The target is nodulation protein NolA from Actinomycetes, possibly a single domain of it.

Target sequence: MEQPEEPRWSIGELASATGVTVRALHHYDSIGLLHASGRTAAGHRRYTEPDLRRLYSIRTLRSLGVPLAEIAPVLDQAD

Starting binder: PSRKEAEEEESILQRIMKELLMRAMDRLGPSERLRRKVVKLLDNADDEHFDVVIKPIKKFLEYNARKNAEKKEEEEEEN

Predicted structure:
Amino acid sequence: MEQPEEPRWSIGELASATGVTVRALHHYDSIGLLHASGRTAAGHRRYTEPDLRRLYSIRTLRSLGVPLAEIAPVLDQAD
Amino acid sequence: PSRKEAEEEESILQRIMKELLMRAMDRLGPSERLRRKVVKLLDNADDEHFDVVIKPIKKFLEYNARKNAEKKEEEEEEN
């Protein structure tokens, strides 16, 4: 009955799973490309499944050579 | 449908979506280098990563097409 709805990846777990460095993840946060959707009681960043999927999408566009500044506009455009 | 049949249906759908994306690239005219990168990413995608490969690529192609159309209109009106 109880549902643990907050899949919670620490920043280190997210970095390990995706191969993106912690420094890069902080940078993405600072420029508004990827924010942590949650935090622990102690204030540590927690990422959700949608955050992970957005990070994978960022990686895809980076591998195609899309400039970092254009990635958010691309991903955020309406379908 | 059995589990095997459901997996086959997903594979067929993924192939169709890949084909539709390839035909979209023919219309939008991306560079040969970009086209090869997209094909390589699509060949390596599995079911768990389908949305984080196909969807951002489609959004990028649409974004570029829109920007190119807007730039052409501006050049015709001015200069």

All structures and outcomes here are computed predictions, and none has been tested by experiment.

The first variant carries L34V, and modelled binding moves neither up nor down relative to the start. L34, in the binder's second helix, rests against target L64, while the shorter valine makes no lasting contact with the target. That contact appears dispensable in this setting. The starting design remains the current lead.

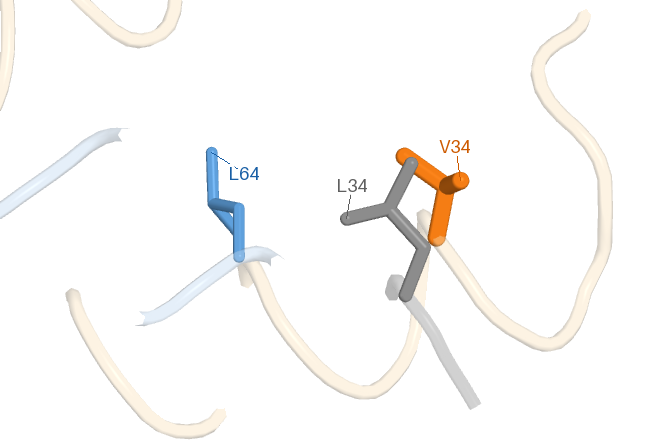
L34V beside target L64, with the old side chain in gray, the new one in orange and the target in blue. Throughout, dashed lines are the polar contacts of just the one model drawn; a bond that most other predictions lack is treated as absent in the text.

With V52A, the binder is expected to bind more tightly. V52, in the third helix, lies against target R53 and Y56 and makes a backbone hydrogen bond to target T60. Alanine keeps only the Y56 contact. Elsewhere, binder K37 gains a hydrogen bond to the backbone of target L64, binder L34 and V38 ease away from that leucine, and binder E62 no longer sits near the like charge of target D79. The smaller side chain may let the binder settle differently, with less repulsion. This variant becomes the current lead.

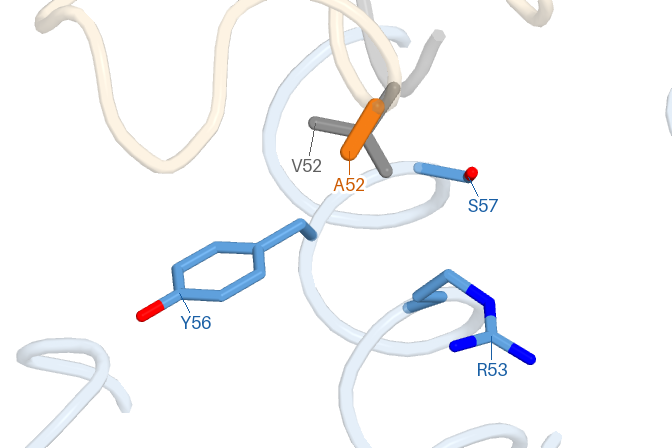
V52A with target R53, Y56 and S57.

Against the current lead, D47V is predicted to leave binding essentially unchanged. Neither aspartate nor valine at this binder loop position holds a contact with the target. Binder K59 gains a hydrogen bond to the backbone of target Q77, with no evident benefit, and the swap is not kept.

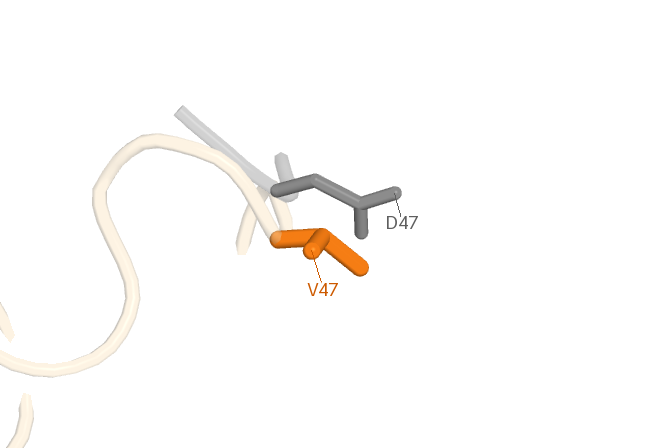
D47V, with no target residue near enough to draw.

The next variant pairs L41M with K59Y, and modelled binding falls sharply. In the current lead, L41 in the second helix touches target S63 and L64. Binder K59 in the third helix lies against target L75, makes hydrogen bonds involving backbone atoms with target L75 and Q77, and forms a salt bridge with target D79. The variant cannot be placed reliably on the target. Tyrosine lacks the charge for that salt bridge, which is a plausible cause, but its effect cannot be separated from the methionine's. Both swaps are dropped.

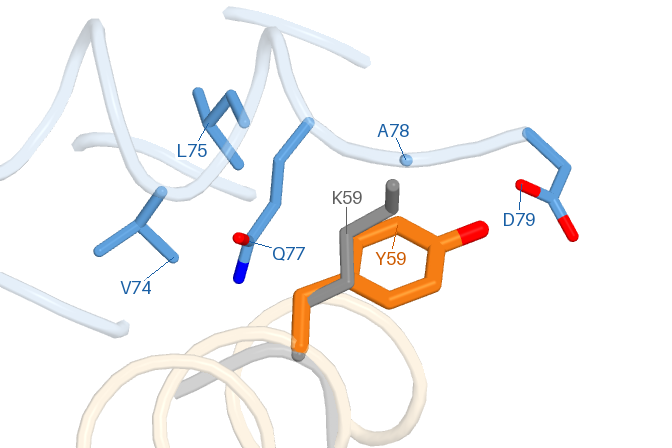
K59Y with target V74, L75, Q77, A78 and D79.

With P56E and K67R, both in the third helix, the binder is expected to bind far less tightly. Binder P56 nestles against target S57, T60 and L61, whereas binder K67 only grazes target E70. No dependable complex emerges after the swaps. Burying a charged glutamate against that partly nonpolar patch seems more disruptive than exchanging one positive residue for another, though the pair does not isolate the cause. Neither swap is kept.

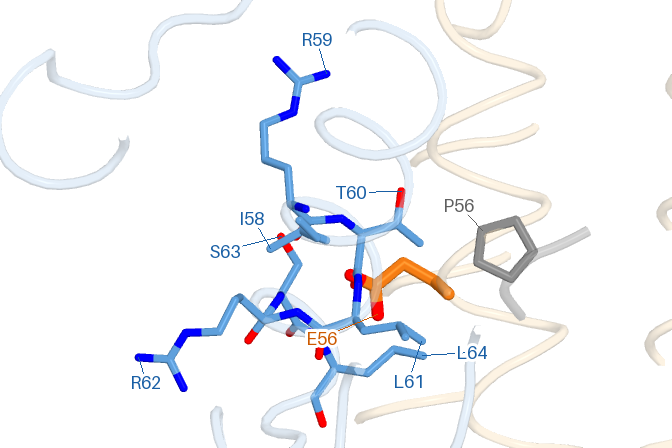
P56E overlaid on the earlier design's pose, with target residues I58 through L64.

L34A is predicted to make a much poorer binder than the current lead. Binder L34 only brushes target L64 at this stage, yet with alanine the binder has no well-defined position on the target. So light a contact does not explain the loss. Since valine is tolerated in the starting design, some bulk here may be needed to support the binder's own helices. Leucine stays.

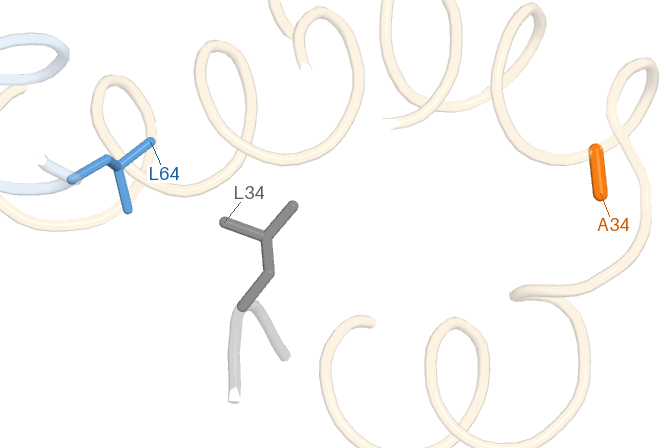
L34A overlaid on the earlier design's pose, near target L64.

Per the model, binding moves downward after H49N. H49, in a binder loop, both leans on target Y56 and hydrogen-bonds to it, while asparagine keeps no stable contact. Asparagine can form hydrogen bonds too, so the histidine ring probably supplies reach and a flat packing surface that the amide lacks. The current lead keeps H49.

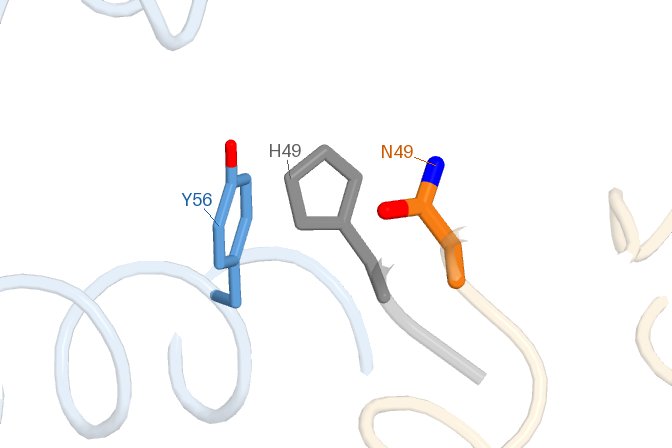
H49N beside target Y56.

With V53I, the binder is expected to bind about as tightly as before. Valine and isoleucine at this third-helix position both just skim target T60, so the extra carbon apparently finds nothing useful to fill. The swap is not carried forward.

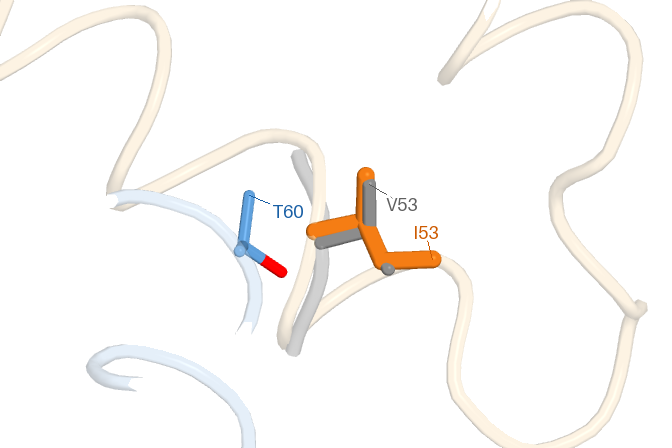
V53I beside target T60.

Against the current lead, I57S is predicted to give a far poorer binder. I57, in the third helix, presses on target T60, and the serine variant has no trustworthy docking arrangement. A small polar side chain likely removes nonpolar packing against the threonine, and it may weaken the binder's helix as well. Isoleucine stays.

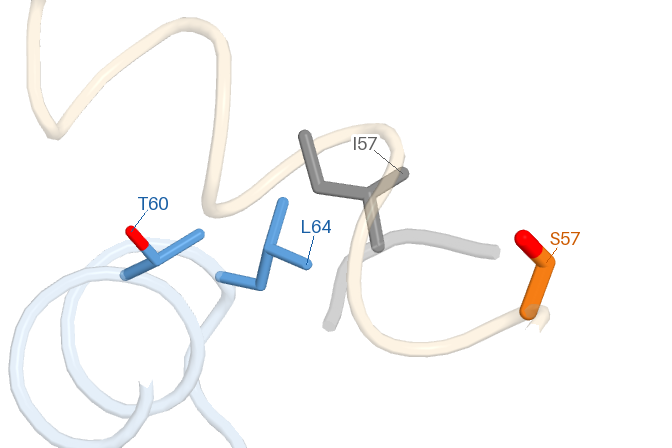
I57S overlaid on the earlier design's pose, with target T60 and L64.

Modelled binding declines after F60W. Binder F60, in the third helix, sits against a hydrophobic patch of target L61, V66 and V74. Tryptophan keeps these neighbors and adds target L64, so lost contacts are not the explanation. The larger ring may fit the patch less comfortably despite touching more of it. The swap is dropped.

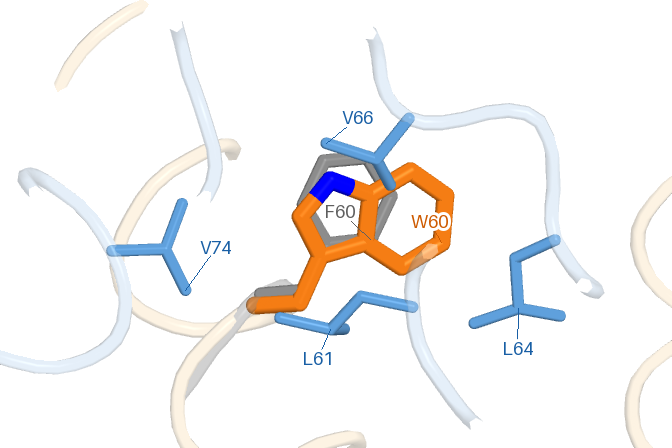
F60W among target L61, L64, V66 and V74.

With P56N, the binder is expected to bind much less tightly. The proline's fit against target S57, T60 and L61 gives way to a complex too uncertain to interpret. This swap is made alone and adds no charge. Read alongside the variant containing P56E, it suggests that binder position 56 has little tolerance for larger polar side chains. The current lead is unchanged.

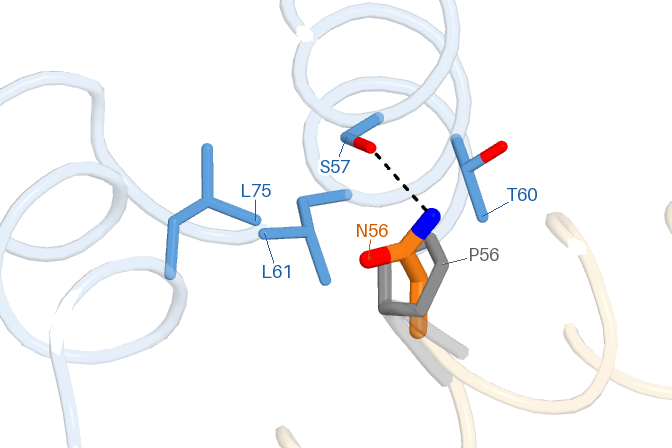
P56N with target S57, T60, L61 and L75.

Together, P56A and N68R are predicted to make a better binder than the current lead. Alanine covers target S57, T60 and L61 as proline does, and binder position 68, further along the third helix, has no persistent target contact before or after. Binder A52 gains packing against target R53 and a backbone hydrogen bond to target S57, and binder K59 gains a hydrogen bond to the backbone of target Q77. Meanwhile, binder K37 lets go of target L64, and binder I57 of target T60.

Alanine is small and nonpolar and, unlike proline, can donate a backbone hydrogen bond, so it may give a more regular helix. An indirect contribution from R68 cannot be excluded. Both swaps pass into the current lead.

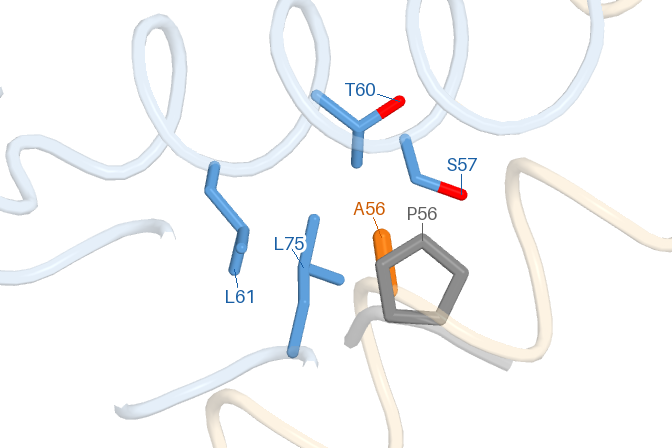
P56A with target S57, T60, L61 and L75.

Per the model, binding moves upward after F60L. In the current lead, binder F60 reaches only target L64 and V66, while leucine contacts target L61 and V74 as well. Binder L34 and V38 return to target L64 and binder I57 returns to target T60, although binder L41 loses target S63. Given the tryptophan result, a compact aliphatic side chain seems to suit this patch better than a bulky ring, perhaps letting both helices close in. This variant becomes the current lead.

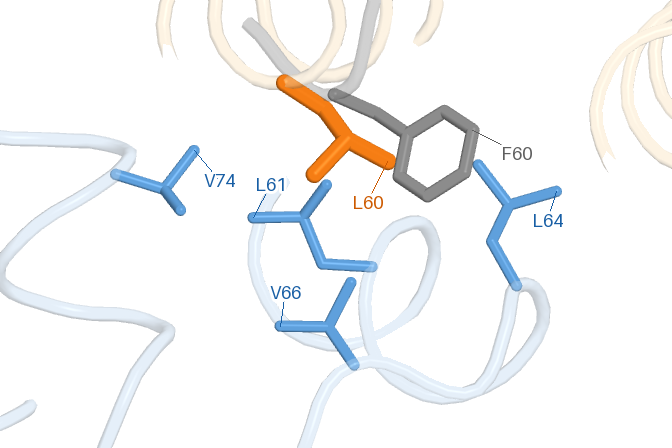
F60L among target L61, L64, V66 and V74.

With K58R, expected binding is about the same. Both side chains are positive, and neither engages the target from this spot on the third helix. Binder E62 comes close to the like charge of target D79 again, without a clear cost. Lysine is retained.

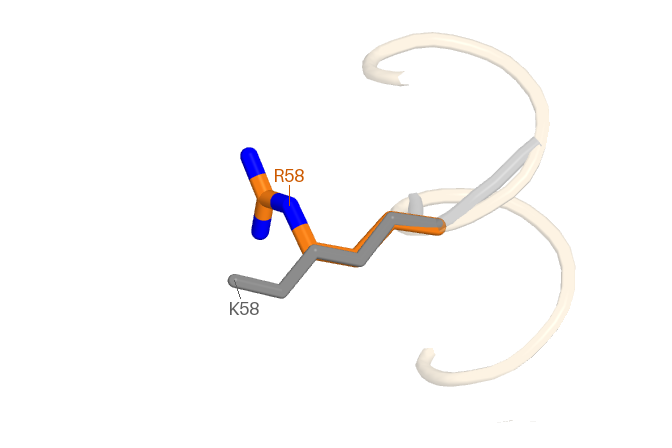
K58R, with no target residue near enough to draw.

Y63R is predicted to leave the binder far poorer than the current lead. Binder Y63, in the third helix, lies across target P73, V74 and Q77, and the arginine variant finds no convincing placement. An aromatic ring offers proline and valine a broad nonpolar face, which a flexible, charged side chain probably cannot replace. Tyrosine stays.

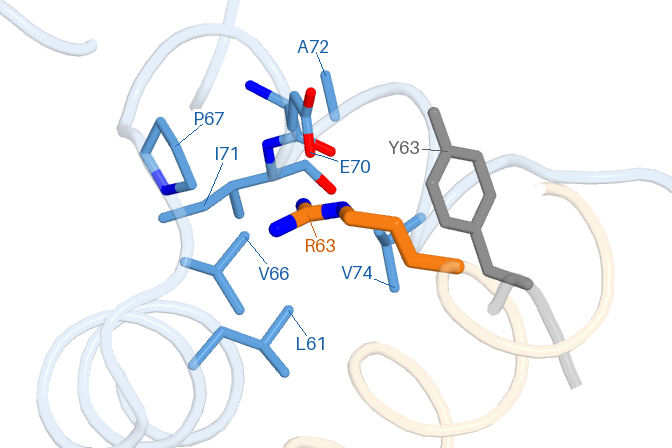
Y63R overlaid on the earlier design's pose, with target residues including L61, V66, E70 and V74.

After L34I, modelled binding moves downward. Binder L34 rests against target L64 in the current lead, and isoleucine hardly reaches it. The two side chains are the same size, so branching next to the backbone may be the difficulty. Valine branches the same way and is neutral in the starting design, however, which suggests that any such preference depends on the surrounding swaps. Leucine is kept.

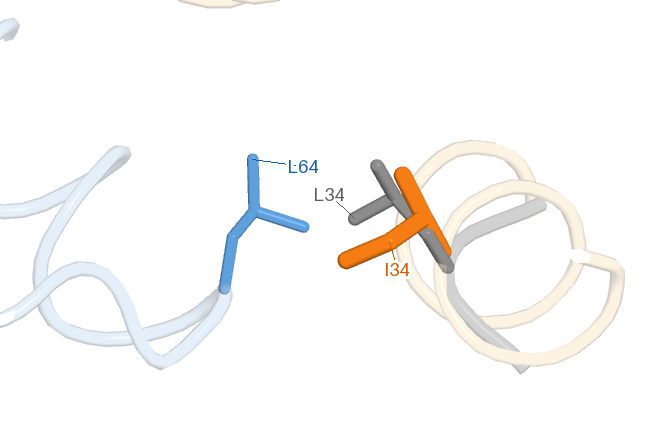
L34I beside target L64.

The best design overall carries V52A, P56A, F60L and N68R. It is predicted to bind far better than the start, and its interface is modelled with confidence.

Final binder: PSRKEAEEEESILQRIMKELLMRAMDRLGPSERLRRKVVKLLDNADDEHFDAVIKAIKKLLEYNARKRAEKKEEEEEEN

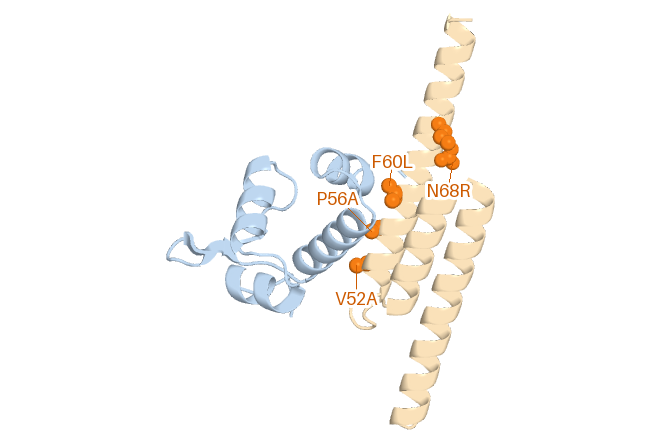
The whole final complex, with the target in pale blue, the binder in pale orange and the side chains that differ from the start as orange spheres.

The predictions favor a binder that covers the target's largely nonpolar surface at T60, L61, L64, V66 and V74 with closely fitting side chains. The binder's third helix carries most of the interface. It does best with alanine at 52, a small nonpolar residue at 56, a hydrophobic one such as isoleucine at 57, leucine in preference to an aromatic ring at 60, and tyrosine at 63 over target P73 and V74. From the second helix, binder L34, V38 and L41 gather around target L64.

Polar contacts flank this core. At one end, binder H49 meets target Y56, and binder D51, which no variant tests, pairs with target R53. At the other, binder K59 pairs with target D79, though it is only tested alongside another swap.

The predictions argue against larger polar residues at binder position 56, serine at 57, tryptophan at 60, arginine at 63, asparagine at 49, and alanine or isoleucine at 34. Swaps at binder positions 47, 53 and 58, which have little or no contact with the target, bring no predicted gain.